# Mutations in a minibinder against an archaeal PRC-barrel protein

Our target is a PRC-barrel domain-containing protein from Archaea: MMQETTTQSRPLEVGEIEERDVITRDGRIIGHLKGAWIDTSNWTISSLIIDLKKDVVDELNVKKPILKAARINLPTNYVQRVADVIQLNVDMSGLSASLATGTGA

We start from this minibinder: SNIEVSARKRFDPKERKVDMELFIDVDGQRVRYNAIVKKGPGGFDFMIEILPKDFSRKEREEIFRKIREIVKEAIEEYKKALNQ

Backbone model:
Amino acid sequence: MMQETTTQSRPLEVGEIEERDVITRDGRIIGHLKGAWIDTSNWTISSLIIDLKKDVVDELNVKKPILKAARINLPTNYVQRVADVIQLNVDMSGLSASLATGTGA
Amino acid sequence: SNIEVSARKRFDPKERKVDMELFIDVDGQRVRYNAIVKKGPGGFDFMIEILPKDFSRKEREEIFRKIREIVKEAIEEYKKALNQ
């Protein structure tokens, strides 16, 4: 089920992987890009590796300890826009929900 | 810029992956990165950490082009070794 549209403005190309802030839909800086997982059948990015800021990790873990480390993998379907920053299409609650589900299949 | 990329590969069939050390030289400035190729249900996935800001965008694009060829070779070696 490889999909044709992972990001709206344009796909992030592998050569454009560089350090950038990651922000929520409403503009909160949550961390920065550290790397990517790439599908080698079409050489597109499938998920981003993000190091979350300490305060963000602490906030996500307040109710339950869902994160053991600051580094997360986030599928690119959560990316709304790629520019000088990477903007997600979810706020903190949506991010928390996505990380808490783990493996949905 | 003169760009050279090479790799040292460690095949791990138990974890269905190839661990790689990538050695990148740009005009004598050498860096080393870890990367992973994993066999998943839909094919092979490749993980790499971002390169430092020291390299220009054009340099990063050429580096990734060379890395892509190394990954293709690693996948072919993996397939040959495991017949899957």

Structures and outcomes here are computed rather than measured, with each mutation's effect inferred from a predicted complex.

1. M47R+R68K in the binder is predicted to strengthen binding. On strand 4, R47 lies against target W37 and I49, as methionine does, and on helix 1, K68 keeps the contact with target W43. Arginine can stack on tryptophan, but the unchanged partners do not tell us which mutation helps. This design becomes our reference, the best so far, on which we build.

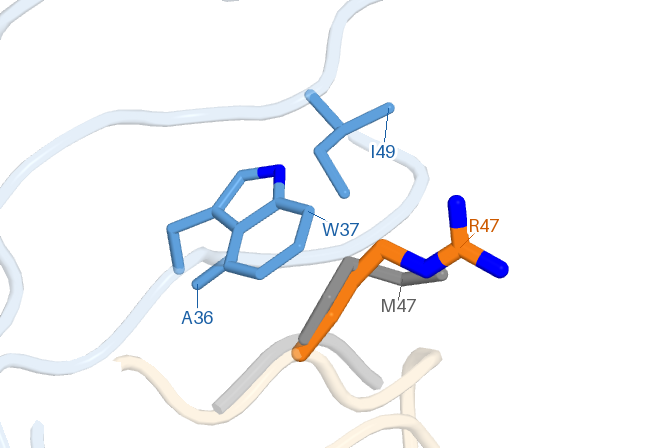
M47R near target A36, W37 and I49, with the old side chain gray, the new one orange and target residues blue. Only one of the repeated predictions is pictured each time, with dashes for its possible hydrogen bonds; the text goes by what most predictions agree on, which may be fewer bonds.

2. D45S+R47V brings a predicted loss of affinity. S45 stays against target W37 and removes a negative charge near target D39, which ought to be welcome. V47 also touches W37 but no longer reaches target I49, and that loss may outweigh any relief from repulsion.

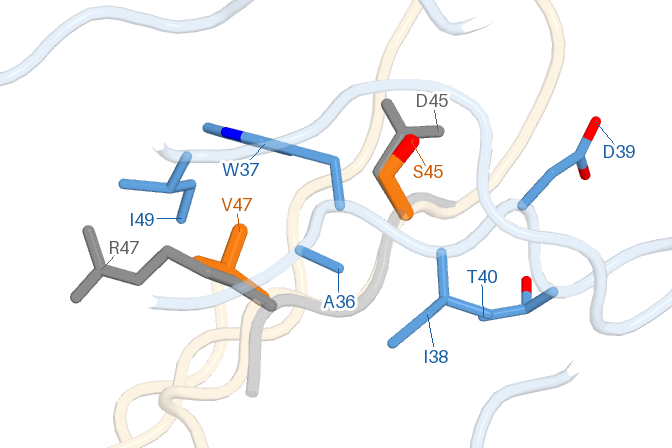
D45S+R47V near target W37, D39 and I49.

3. Under L51V+F64Y, modelled binding is essentially unaffected. The binder's loop residue L51 only grazes target I17, so valine gives up little, and either aromatic ring at 64 rests on target V14. After a tie, as after a loss, we keep the reference.

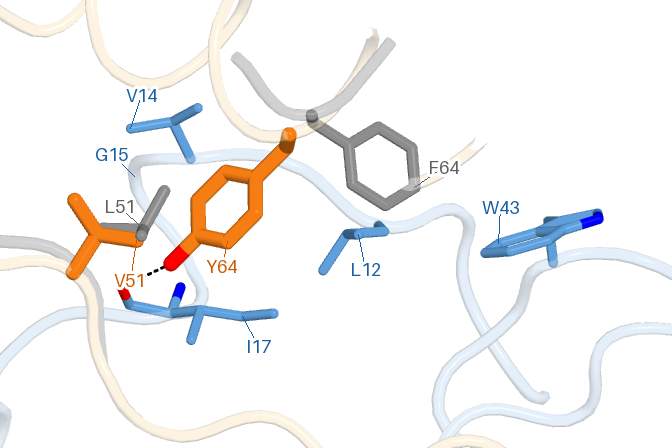
L51V+F64Y near target V14, G15 and I17.

4. The R60S+E61R design is predicted to perform on par with the reference. Serine gives up the salt bridge to target E18, while position 61 has no lasting target contact with either charge. That salt bridge seems dispensable, as solvent-exposed ones often are.

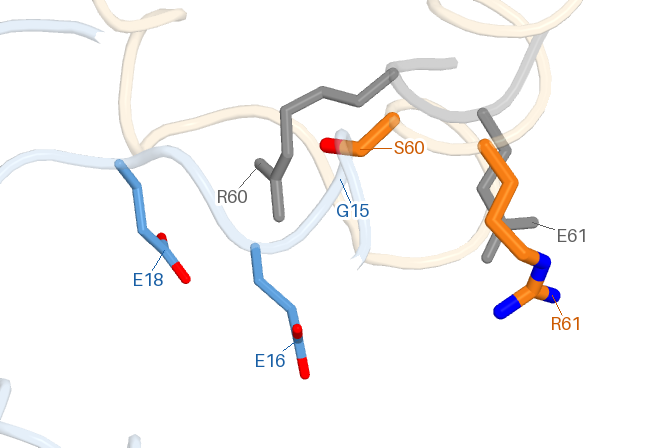
R60S+E61R near target G15, E16 and E18.

5. Once K68R is made, the binder is expected to grip about as tightly as the reference does. Both long, positive side chains lie against target W43. Since this undoes half of design 1 at no apparent cost, M47R is the likely source of that gain.

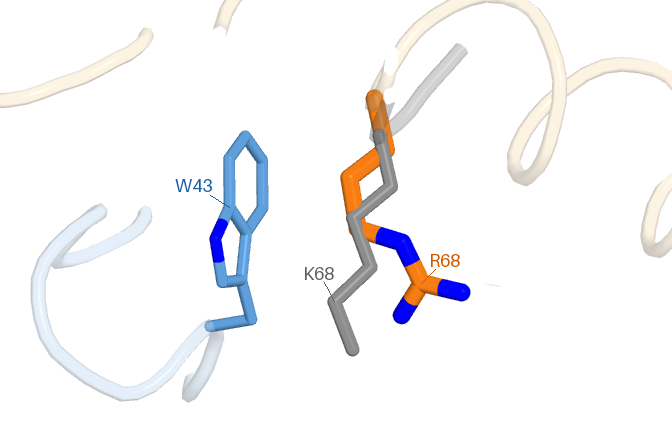
K68R beside target W43.

6. I50A leaves predicted binding about the same. In this binder loop, alanine loses touch with target L33 but still meets target I17, E18, E19 and K34. Its backbone hydrogen bond to K34 also survives, suggesting that main-chain placement matters more here than side-chain bulk.

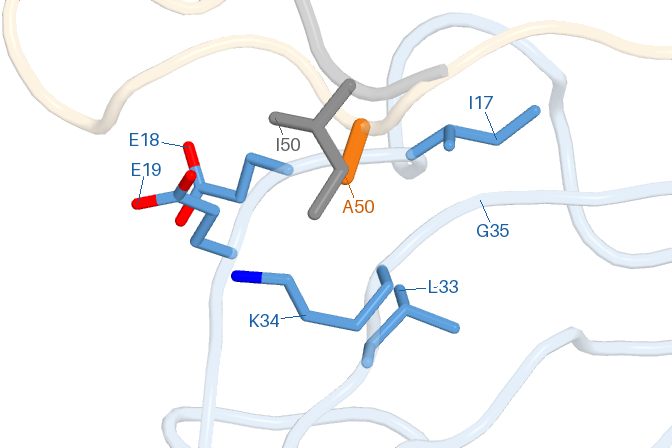
I50A among target I17, E18, E19, L33 and K34.

7. R47F comes out as roughly neutral for predicted affinity. Phenylalanine keeps target W37 and I49 and also covers target G35 and A36. A positive charge is apparently not required at binder position 47, where a flat ring may substitute for arginine's flat guanidinium group.

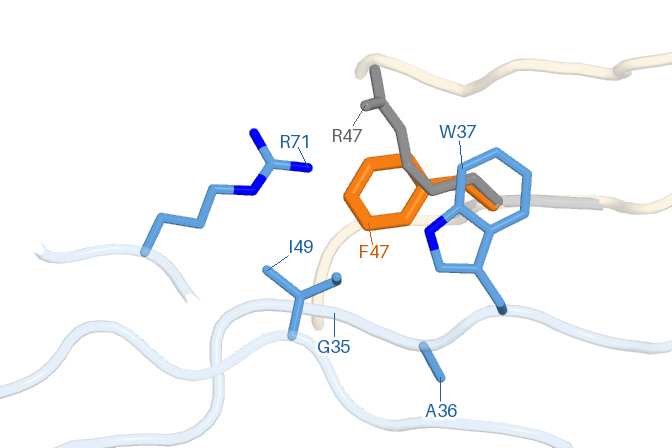
R47F near target G35, A36, W37 and I49.

8. Under R60Y, computed binding is largely unaffected. The salt bridge to target E18 disappears, and tyrosine finds no stable partner in its place. This single mutation supports our reading of design 4: the charge pair contributes little.

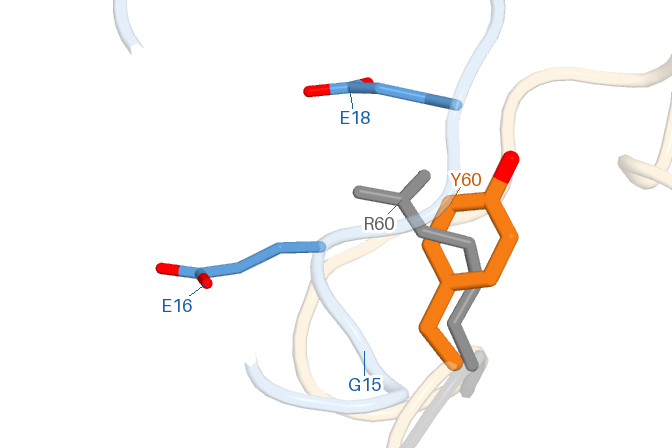
R60Y near target G15, E16 and E18.

9. The F44W+R47M+I50V design performs on par with the reference in the predictions. W44 retains the hydrogen bonds to target T40, which use the binder's backbone. V50 loses target E19 but keeps its backbone bond to target K34, and M47 still meets target W37 and I49. We might expect a cost from restoring methionine, and the contacts do not explain its absence.

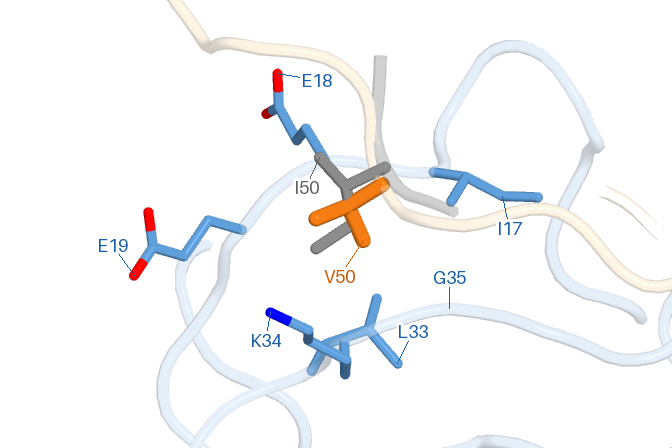
I50V among target I17, E18, E19, L33 and K34.

10. Once K38L+R47L+K68I is made, the binder is expected to grip more loosely than the reference does. L38, on strand 3, still touches target W37, L47 keeps target W37 and I49, and I68 keeps target W43. Binder R57 even gains a salt bridge to target E13. Each mutation puts a branched hydrocarbon in place of a long cation beside a tryptophan, so lost cation–π attraction is plausible, though we cannot single out a position.

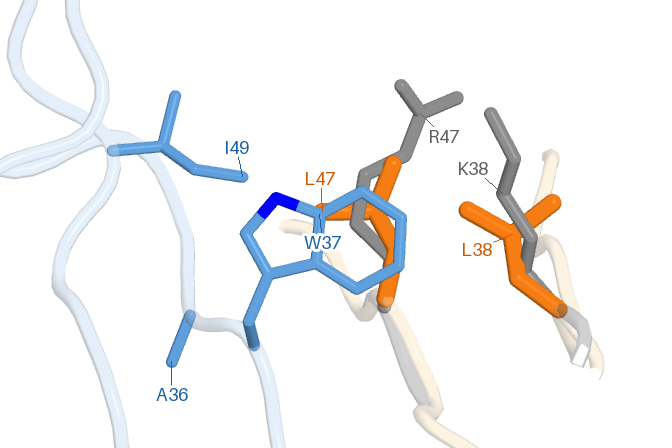
K38L+R47L near target A36, W37 and I49.

11. F46L+R47M+I75R leaves predicted binding roughly unchanged. L46 preserves the side-chain contact and backbone bond with target I38, and M47 keeps arginine's partners. At binder position 75, arginine trades packing against target T40 for hydrogen bonds to it. A tie like this may hide effects that cancel.

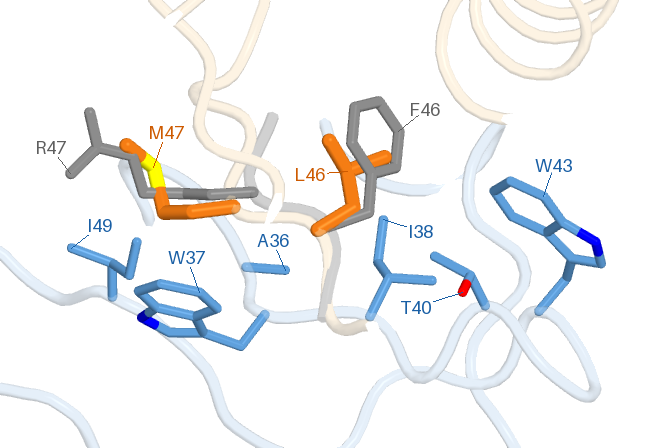
F46L+R47M near target W37, I38 and I49.

12. V71F brings a large predicted loss of affinity. Valine on helix 1 sits against target W43, whereas the larger phenylalanine hardly meets it. New contacts appear elsewhere: binder F46 reaches target T40 and W43, and binder I36 reaches target W37. The ring probably does not fit valine's space and forces the interface to rearrange.

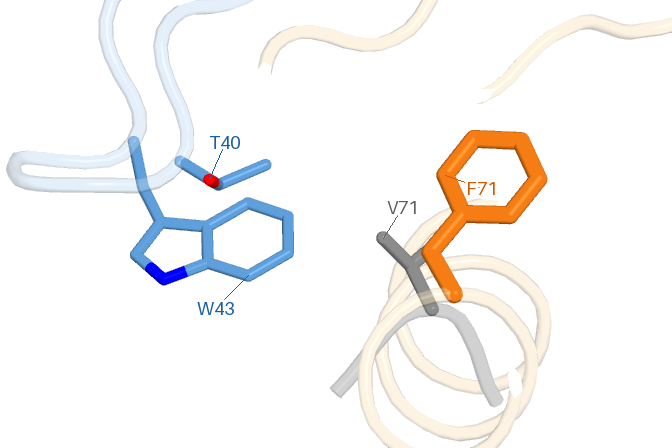
V71F near target T40 and W43.

13. Under R47V+K68L, modelled binding is far worse. V47 again loses target I49, while L68 stays on target W43 without lysine's charge. A new contact between binder F44 and target T40 does not compensate. The drop exceeds that of design 2, hinting that leucine at 68 adds a cost, although that design also carries D45S.

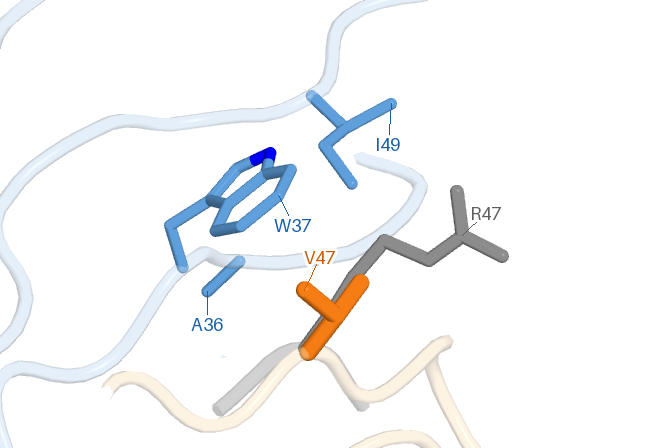
R47V near target A36, W37 and I49.

14. The F64L design is predicted to match the reference. Leucine rests on target V14 just as phenylalanine does. With tyrosine also tolerated in design 3, this helix position seems content with a sizeable nonpolar surface, aromatic or not.

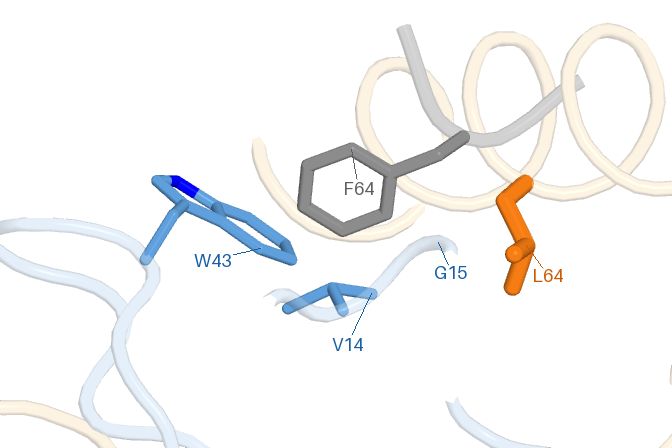
F64L near target V14, G15 and W43.

15. Once F44N+K68Y is made, the predicted grip is looser than the reference's. N44 still hydrogen-bonds to target T40 but loses the backbone-to-backbone pairing. Y68 extends from target W43 to V14 and I38, and binder I48 gains contacts too. Asparagine is a poor strand former and may fray strand 4, but the lost charge at 68 could also be responsible.

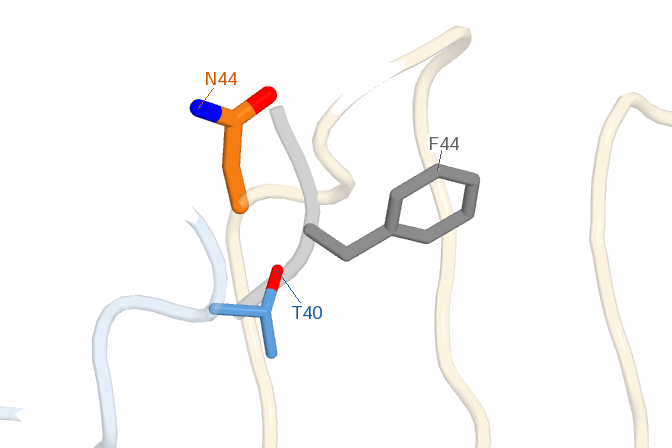
F44N beside target T40.

16. R47W is predicted to weaken binding. Tryptophan stays against target W37 but, like valine, loses target I49. Since phenylalanine is tolerated, the difficulty is probably the shape of the larger ring system, and this single mutation strengthens the case that reaching I49 matters.

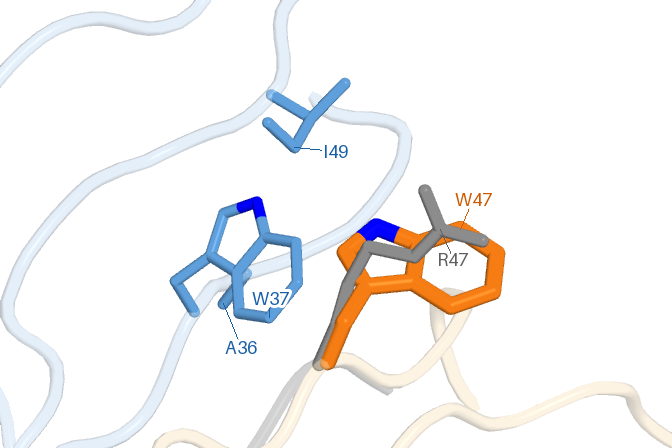
R47W near target A36, W37 and I49.

17. R47Y+R57K+R60E registers as about neutral for predicted affinity. Y47 covers target G35, A36, W37 and I49, as phenylalanine does. K57 gives up only a glancing contact with target E16. E60 touches target V14 and replaces the salt bridge to target E18 with a like-charge encounter, so position 60 again looks forgiving.

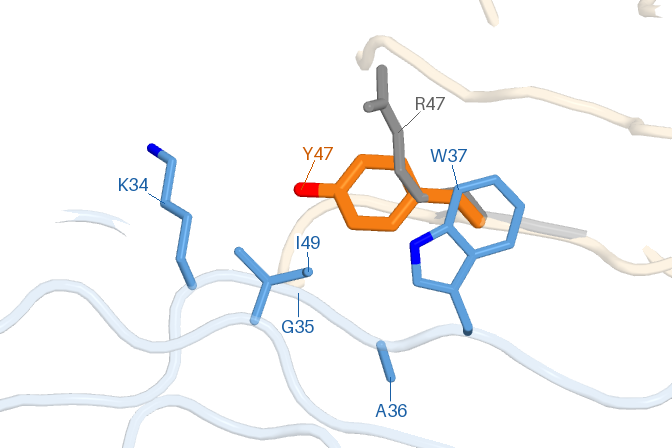
R47Y near target G35, A36, W37 and I49.

18. Under F46L, predicted binding is better. Leucine keeps phenylalanine's backbone bond and side-chain contact with target I38. Binder I48 now settles against target A36 and I38, and binder R57 against target G15, so the smaller residue may let the surfaces fit more closely. In design 11, the accompanying mutations may mask this benefit. We carry F46L into the new reference.

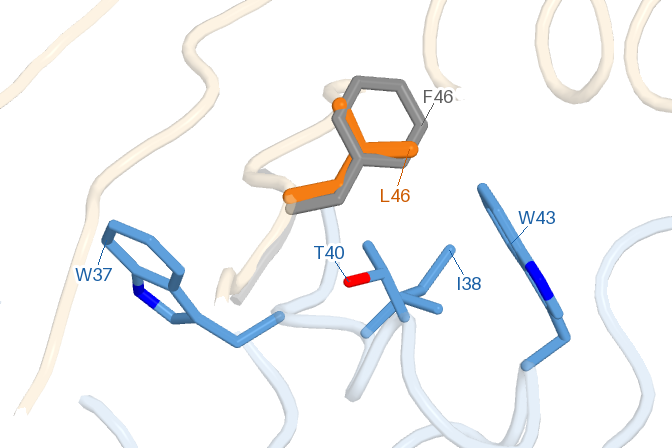
F46L near target W37, I38, T40 and W43.

19. The Y33R+I50A+K68R design is predicted to outperform the reference, and we keep all three mutations. On strand 3, R33 forms a salt bridge with target E19, where tyrosine has no lasting partner. A50 retains isoleucine's contacts, and binder L51 gains backbone bonds to target I17 and E19. R68 stays on target W43, which binder L46 gains and K72 leaves, while binder I48 loses its recent packing. I50A and K68R are each neutral alone on the earlier reference, which points to Y33R or to a joint effect.

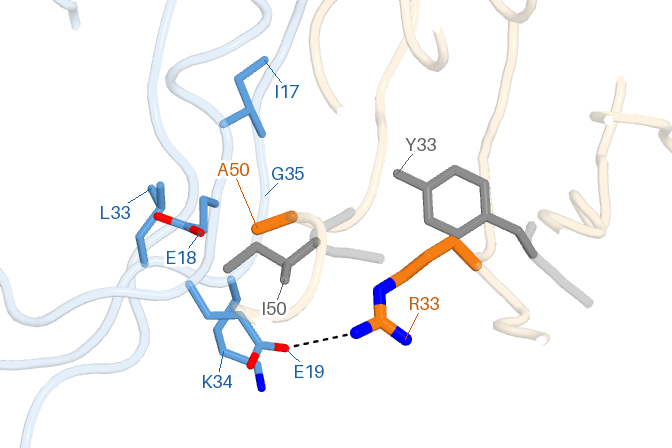
Y33R+I50A near target I17, E18, E19 and K34.

Design 19 is the best overall, with Y33R+F46L+M47R+I50A relative to the start and arginine restored at 68. Its interface is modelled with confidence, and it is predicted to bind far better than the starting design.

Here is its sequence: SNIEVSARKRFDPKERKVDMELFIDVDGQRVRRNAIVKKGPGGFDLRIEALPKDFSRKEREEIFRKIREIVKEAIEEYKKALNQ

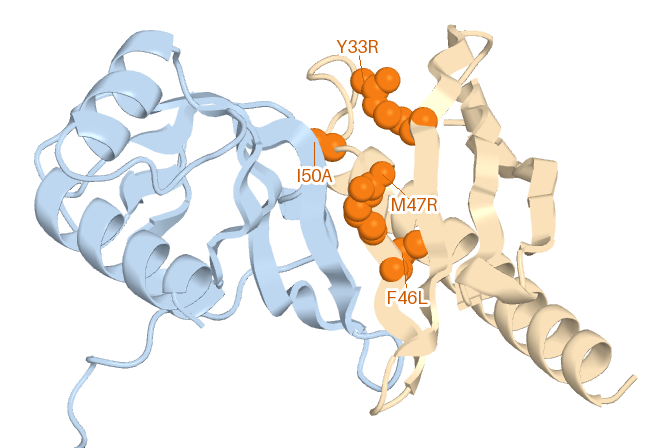
The final complex, with the target pale blue, the binder pale orange and side chains that differ from the start as orange spheres.

So what does this target want? The predictions favor a binder strand whose backbone at 44, 46 and 48 pairs with target T40, I38 and A36, followed by a loop whose backbone at 50 and 51 bonds to target K34, I17 and E19. Along this stretch they favor leucine over phenylalanine at 46, and arginine or a single aromatic ring at 47 that spans target W37 and I49. An aromatic residue suits 44, and alanine suffices at 50.

Around the strand, the favored designs keep a compact valine at 71 and lysine or arginine at 68 against target W43, with lysine at 38 against target W37. The best also offers arginine at 33 to target E19. Binder position 64 accepts several large hydrophobic side chains, and 60 is permissive.

The predictions argue against a bulky ring at binder position 71, and against tryptophan and probably valine at 47. They also suggest caution with asparagine at 44 or an uncharged residue at 68, although that evidence comes only from combined mutations.